Scientist: The target is a nuclear transport factor 2 family protein from Actinomycetes, possibly just one domain of it. The starting binder is an 82-residue minibinder.

Target: MTAPVSYEAEAACRRLVVAFAQHLDHREFDRVAALFTGDGVWDRHGERLEGPEQILALLEQRPSTQLERHVMTTIHVTQLSPDECAATSYAMIFRAETAPGRPAVVQGPVAVGDFHDRFRLTDSGWKLFFRTSEPVFVIRPT

Starting binder: SEDEKVKEEIREIVKKVVKEVSEKHKRKIKVKIVVQLFGDNFDVIIFVSISTTYEEAEEMREKIKKELKKVGINKFTIIILN

The two are predicted to dock like this:
């Protein structure tokens, strides 16, 4: 049984979850990478990225024509120790493959998934130590 | 089971097509495949490298459709996500 999460730890971890989505969706990839510890890992569907440099290099390969929004919600934070937290979050993922202008016309989200995060308290504050995700729903094209 | 044999055949077709498209465009494209039977329809969910372009994904989709029909699999939905 884990102890109740402190208000400060919960707030910090929630900010990291939100910042990740915000920076990713606005193609601020250096800021996404900076959310991780130096030894942090992002496991994207079996594509394992070890450390901020690998994370940044992968993100820079994302097609610039994709417009994407990760709508993060239902962010549940637990504290595993004084210096480690975990969170599960829901993401509704909207995507337009090309975005000539705004608003982009879409039919709905392409997927809803669970993001599983681990956080570690460092001298610089809470940082993302591990992220993985798994689809819960994939929306059929019409 | 027979359904599991068909799912494996689908996964092998997807792997082949992704490899062909990857080689054509000289880009390494990693793939993770989930095949599920829903009713009589095979949902074929394909996770590809983040770098995969829309054009590459559409090439994959059309080639996979063609190959599945060749082996008698006619009830399917293909979803490609980068």
């Amino acid at each position: 049984m884990t102890a109740p999460v402190s208000y400060e730890a919960e707030a910090a971890c929630r900010r990291l979850v939100v910042a990740f989505a915000q920076h990713l969706d606005h193609r601020e990839f250096d800021r996404v990478a900076a959310l991780f510890t130096g030894d942090g890992v992002w496991d994207r569907h079996g594509e394992r990225l070890e450390g901020p440099e690998q994370i940044l290099a992968l993100l820079e390969q994302r097609p610039s024509t994709q417009l994407e929004r990760h709508v993060m919600t239902t962010i549940h934070v637990t504290q595993l120790s004084p210096d480690e937290c975990a969170a599960t979050s829901y993401a509704m993922i909207f995507r337009a493959e090309t975005a000539p202008g705004r608003p982009a016309v879409v039919q709905g989200p392409v997927a809803v998934g669970d993001f599983h995060d681990r956080f570690r308290l460092t001298d610089s504050g809470w940082k993302l130590f591990f992220r993985t995700s798994e689809p819960v729903f994939v929306i059929r094209p019409t | 089971s027979e359904d599991e044999k068909v799912k494996e055949e689908i996964r092998e077709i997807v792997k082949k097509v992704v490899k062909e498209v990857s080689e054509k465009h000289k880009r390494k494209i990693k793939v993770k495949i989930v095949v599920q039977l829903f009713g009589d329809n095979f949902d074929v969910i394909i996770f590809v490298s983040i770098s995969t372009t829309y054009e590459e994904a559409e090439e994959m989709r059309e080639k996979i459709k063609k190959e599945l029909k060749k082996v008698g699999i006619n009830k399917f939905t293909i979803i490609i996500l980068n």

Where do they meet?

Colleague: The site includes the target's strand residues Arg44, Glu47, Val110, Pro135 and Val138, helix residues Leu58 and Gln61, and loop residues Arg62 and Arg140. Nothing here has been made or tested, so every structure and binding effect is a prediction.

Scientist: What happens with binder replacements Ile45 to Thr and Leu81 to Pro?

Colleague: Predicted binding is weaker, so the start remains the running best. Both strand positions still meet target Val138, but Pro81 loses target Val110 while gaining a backbone hydrogen bond to Arg95. Reduced hydrophobic cover may be the cost.

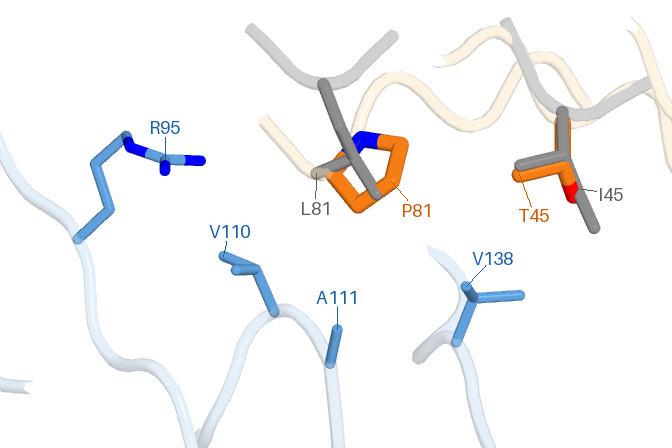
Leu81 to Pro and Ile45 to Thr near target Arg95, Val110 and Val138, with old side chains gray, new ones orange and target residues blue. These views use one predicted model apiece and draw its polar contacts as dashes; the description keeps to bonds found in a majority of the models.

Scientist: And Phe38 to Trp with Ser51 to Arg?

Colleague: That pair is expected to hurt. Trp38 rests against target Arg140, as Phe did. Arg51 leaves target Gln61 for Leu58 and a salt bridge with Glu47, while binder Ile50 loses target Arg62, suggesting a disturbed loop.

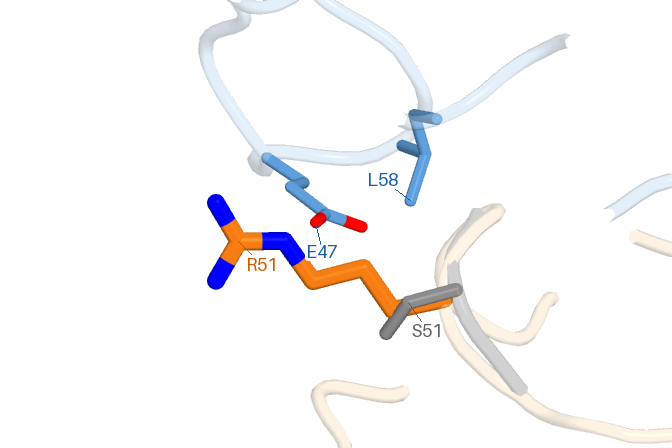
Ser51 to Arg near target Glu47 and Leu58, with the old binder laid onto the new pose.

Scientist: What about Lys32 to Gln, Asp43 to Ala, Ile50 to Leu and Tyr54 to Ser?

Colleague: Computed binding goes down. Gln32 settles against target His45, and Leu50 adds target Leu59 and a backbone hydrogen bond to Glu47. However, Ser54 only grazes target Glu97, and Ala43 loses the salt bridge to target Arg140, a plausible cost.

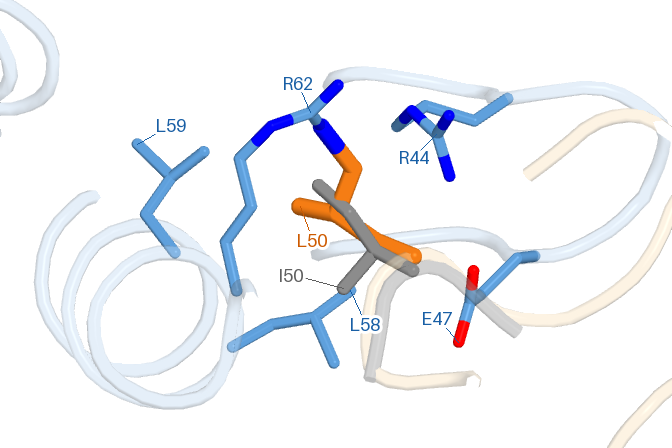
Ile50 to Leu among target Arg44, Glu47, Leu58, Leu59 and Arg62.

Scientist: Suppose we combine Asn41 to Asp, Asp43 to Glu, Thr52 to Ile and Leu81 to Phe.

Colleague: The modelled interface deteriorates sharply. Glu43 keeps the salt bridge, and positions 41 and 52 hardly engage. Phe81 trades target Val110 and Val138 for Ala111, so its ring may fit poorly. Binder Ile50 and Ser51 also lose contacts.

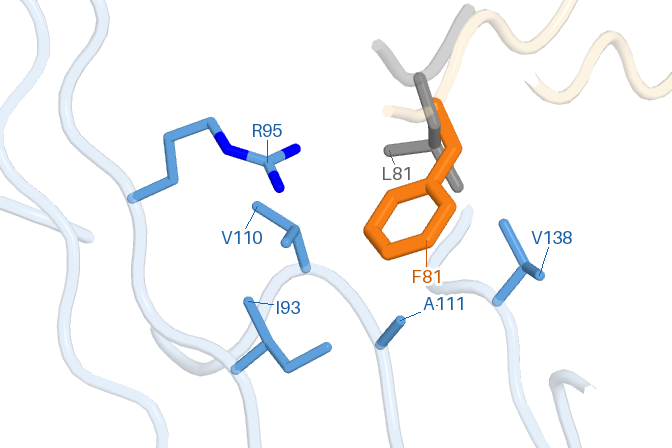
Leu81 to Phe near target Val110, Ala111 and Val138.

Scientist: How do Phe47 to Leu and Ile50 to Ala fare?

Colleague: They are expected to enhance affinity, and both enter the running best. Leu47 keeps Phe's contacts with target His45 and Pro135. Ala50 still touches target Leu58, and its backbone now hydrogen-bonds to Glu47 and Arg62. Binder Ser49 also bonds to target Glu47. A smaller side chain may let this loop sit closer, though neither replacement appears alone.

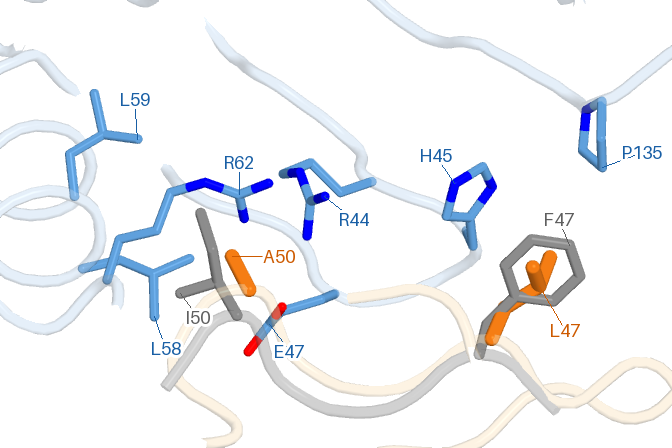
Ile50 to Ala and Phe47 to Leu near target His45, Glu47, Leu58, Arg62 and Pro135.

Scientist: From there, what about Lys32 to Tyr, Ile45 to Phe, Thr52 to Leu and Tyr54 to Ala?

Colleague: Predicted binding is far weaker, and the binder cannot be placed reliably. Previously Ile45 met target Val138 and Tyr54 met target Glu97 and Thr98, while the others made glancing contacts. No trustworthy new contacts are available to explain the drop.

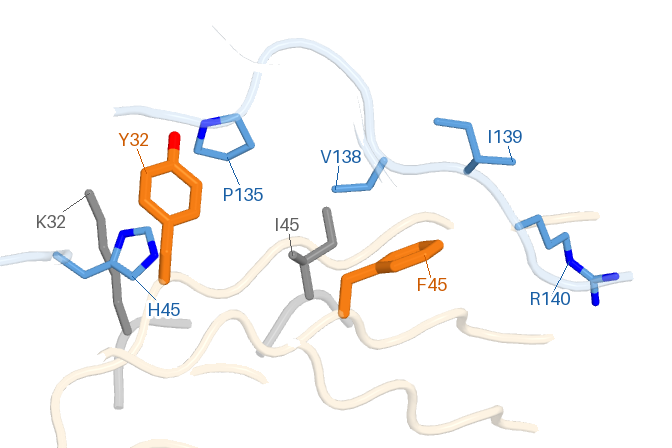
Ile45 to Phe and Lys32 to Tyr near target His45, Pro135 and Val138.

Scientist: And the binder's Phe38 to Asp with Arg61 to Gln?

Colleague: Computed binding is essentially unchanged, so neither is kept. Asp38 swaps the ring's contact with target Arg140 for a salt bridge, perhaps an even trade. Binder position 61, on a helix, stays out of the interface.

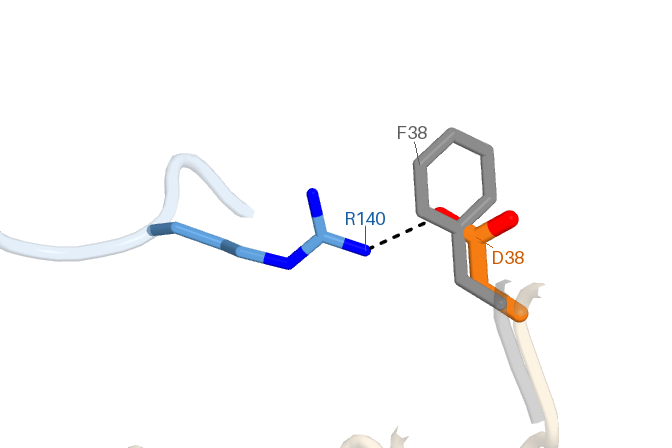
Phe38 to Asp beside target Arg140.

Scientist: What do Ile45 to Phe and Ser49 to His do?

Colleague: They are expected to hurt badly, and the pose is again uncertain. Ile45 had covered target Val138, and Ser49 had hydrogen-bonded to target Glu47. Both candidates with Phe45 lose a dependable pose, hinting that the ring is too bulky there.

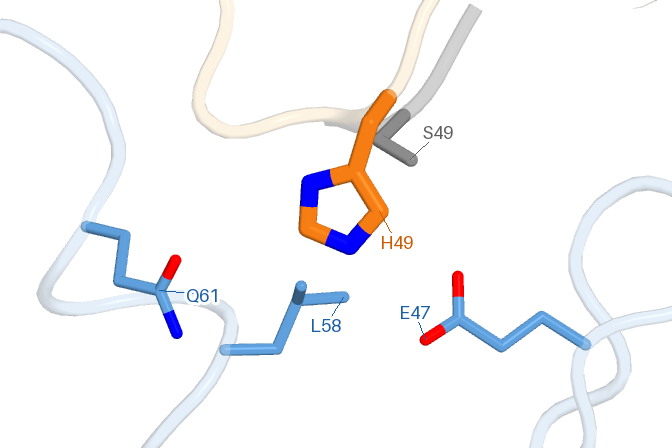
Ser49 to His near target Glu47, Leu58 and Gln61.

Scientist: How about Ala50 to Gln with Ser51 to Asn?

Colleague: The modelled interface deteriorates. Gln50 reaches target Trp42 and Arg44, while Asn51 adds target Leu58 and a hydrogen bond to Gln61. These gains don't explain the result, though burying polar amides can cost more than it returns.

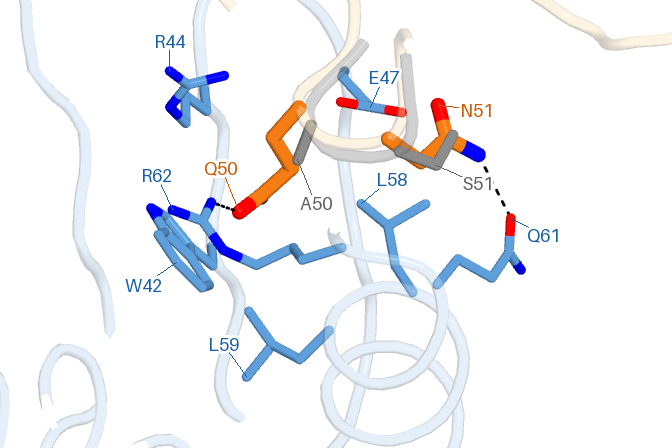
Ala50 to Gln and Ser51 to Asn near target Trp42, Arg44, Leu58 and Gln61.

Scientist: And Val48 to Asp with Thr53 to Leu?

Colleague: Expect reduced affinity. Both loop positions only brush the target, before and after. The effect may be indirect, since binder Ser49 and Ala50 lose their hydrogen bonds to target Glu47, and binder Ile45 loses target Val138.

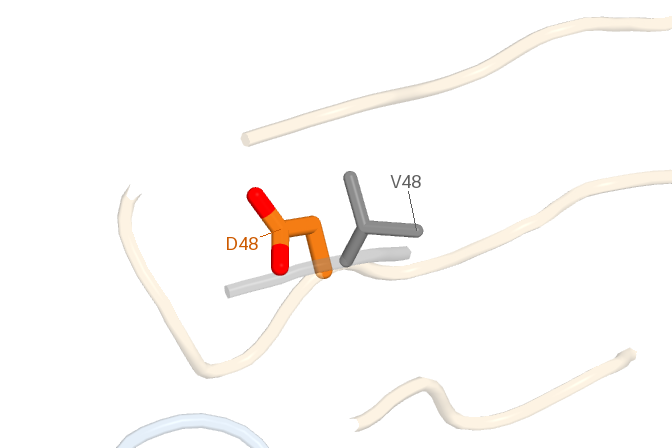
Val48 to Asp, with no target residue close enough to draw.

Scientist: What comes of Lys26 to Gly, Ser51 to Ala, Tyr54 to Pro and Thr77 to Val?

Colleague: Computed binding goes up, and all four join the running best. Ala51 stays against target Gln61, Pro54 shifts from target Glu97 and Thr98 to Pro63, and Val77 adds target Arg140 to Pro141. Position 26 remains out of contact. Compact nonpolar side chains may suit these surfaces, but the credit can't be divided.

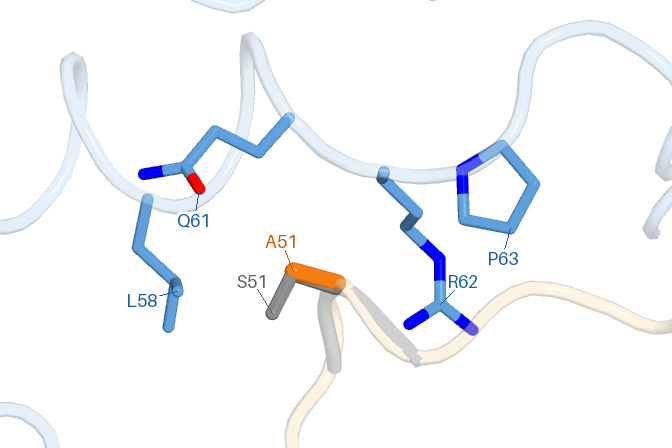
Ser51 to Ala near target Leu58, Gln61, Arg62 and Pro63.

Scientist: Then Arg27 to Ser, Asp43 to Tyr, Ala50 to Glu and Asn82 to Gln?

Colleague: Predicted binding is much weaker, with no reliable placement. Arg27 only skimmed the target, but Asp43 paired with target Arg140, Ala50 bonded to target Glu47 and Arg62, and Asn82 bonded to target Gln66 and Arg95. Altering these anchors together may be too much.

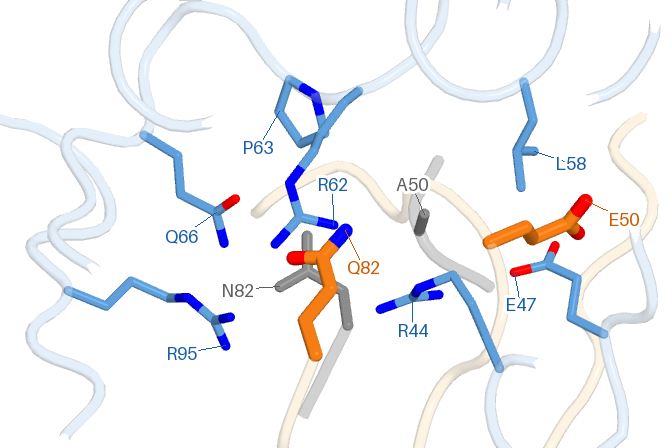
Ala50 to Glu and Asn82 to Gln near target Glu47, Arg62, Gln66 and Arg95, with the variant laid onto the earlier design's pose.

Scientist: What about Ala50 to Leu and Pro54 to Ala?

Colleague: The pair is expected to reduce affinity. Leu50 keeps the backbone hydrogen bonds and adds contact with target Trp42, Leu59 and Arg62, while Ala54 leaves target Pro63 for Glu97. Crowding at 50 or losing proline's rigidity could be responsible.

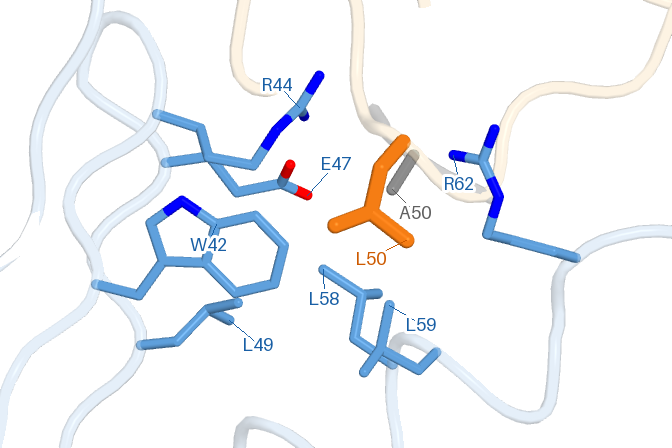
Ala50 to Leu among target Trp42, Arg44, Leu58, Leu59 and Arg62.

Scientist: And Arg27 to Leu with Ile79 to Val?

Colleague: Computed binding goes down steeply. Leu27 loses a faint contact with target Gln61, and the shorter Val79 keeps target Val138 and Pro141 but loses Arg140. Binder Ala50 also lets go of target Arg44, Glu47 and Leu58, so the damage may spread beyond the replaced positions.

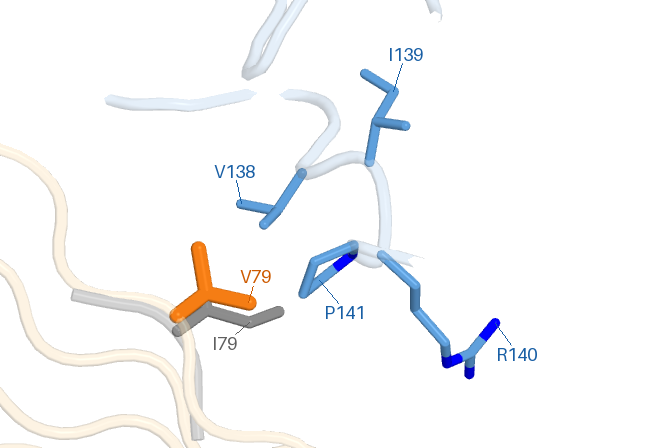
Ile79 to Val near target Val138, Arg140 and Pro141.

Scientist: How do Lys30 to Gly, Asp43 to Ala, Ser49 to Asp and Val77 to Ile fare?

Colleague: The modelled interface deteriorates greatly. Ile77 keeps Val's contacts, but Gly30 loses target Glu47 and Ala43 loses the salt bridge. Asp49 puts a negative charge beside target Glu47, where serine offered a hydrogen bond, so repulsion probably contributes.

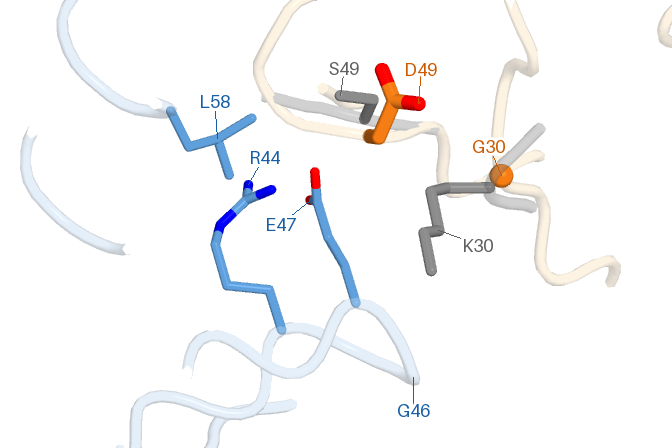
Ser49 to Asp and Lys30 to Gly near target Gly46 and Glu47.

Scientist: What about Ala50 to Lys, Ala51 to Met, Ile79 to Phe and Leu81 to Asp?

Colleague: These are expected to hurt severely. Lys50 and Asp81 form salt bridges with target Glu47 and Arg95, respectively. Met51 moves from target Gln61 to Arg62, Pro63 and Gln66, and Phe79 adds target Ile139. Yet position 50 loses its backbone bonds, position 81 abandons the target's valines, and binder Asn82 loses target Gln66. The new charge pairs apparently cannot compensate.

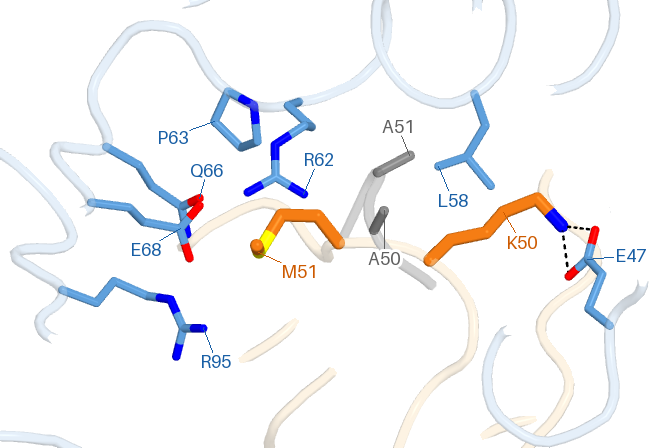
Ala50 to Lys and Ala51 to Met near target Glu47, Leu58, Arg62, Pro63 and Gln66.

Scientist: And Lys30 to Pro, Gln36 to Val, Phe38 to Thr and Lys69 to Arg?

Colleague: Predicted binding is stronger, so all four go into the running best. Pro30 adds target Gly46 to its contact with Glu47 and may stiffen its loop. Thr38 nearly lets go of target Arg140, suggesting that the ring is dispensable. Positions 36 and 69 stay off the target, and no single replacement can be credited.

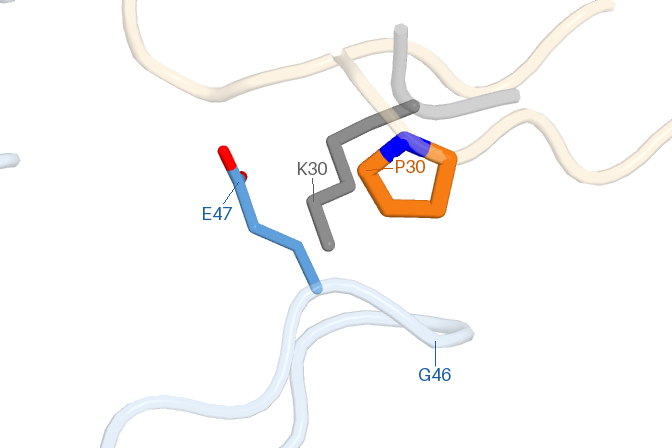
Lys30 to Pro beside target Gly46 and Glu47.

Scientist: What do Ala57 to Gln and Ile78 to Val do?

Colleague: Computed binding holds about steady, and neither is kept. Neither position has a lasting contact with the target, before or after.

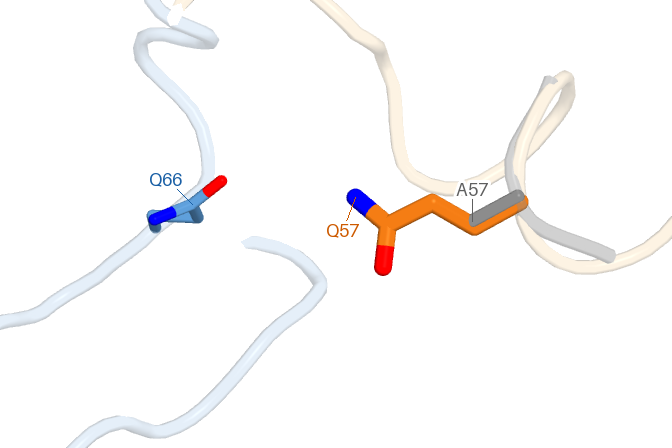
Ala57 to Gln near target Gln66.

Scientist: Which design is best overall?

Colleague: The one carrying Gly26, Pro30, Val36, Thr38, Leu47, Ala50, Ala51, Pro54, Arg69 and Val77. Its predicted binding is far stronger than the start's, and its interface is modelled with confidence.

Final binder: SEDEKVKEEIREIVKKVVKEVSEKHGRKIPVKIVVVLTGDNFDVIILVSAATTPEEAEEMREKIKKELRKVGINKFVIIILN

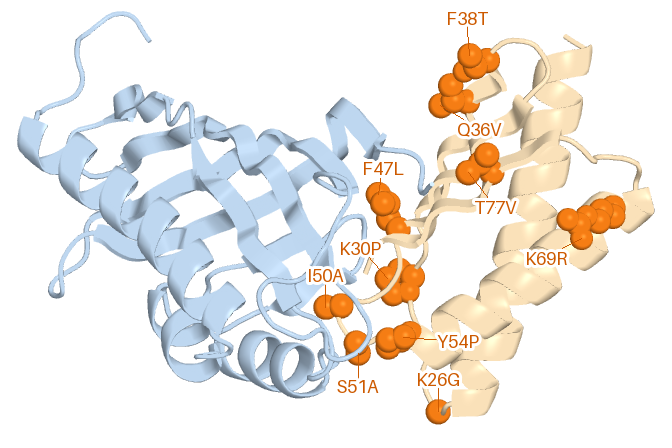
The final complex, with the target pale blue, the binder pale orange and side chains that differ from the start as orange spheres.

Scientist: So what does this target want from a binder?

Colleague: The predictions favor aliphatic side chains on the binder's strands: Ile45, Ile79 and Leu81 around target Val138, Leu47 against target His45 and Pro135, and Val77 against target Pro141. They favor a compact loop, with Ser49 hydrogen-bonding to target Glu47, Ala50 offering its backbone to target Glu47 and Arg62, and Ala51 beside target Gln61. Binder Pro30 fits against target Gly46 and Glu47, and binder Pro54 against target Pro63. The polar anchors are Asp43, paired with target Arg140, and Asn82, bonded to target Gln66 and Arg95.

Because the replacements come in groups, the warnings are inferences. The predictions disfavor large side chains at binder positions 50 and 51, phenylalanine at 45, a negative charge at 49, and giving up Asp43 or Leu81. Extra contacts and salt bridges don't guarantee stronger predicted binding, especially when they displace backbone hydrogen bonds or hydrophobic cover.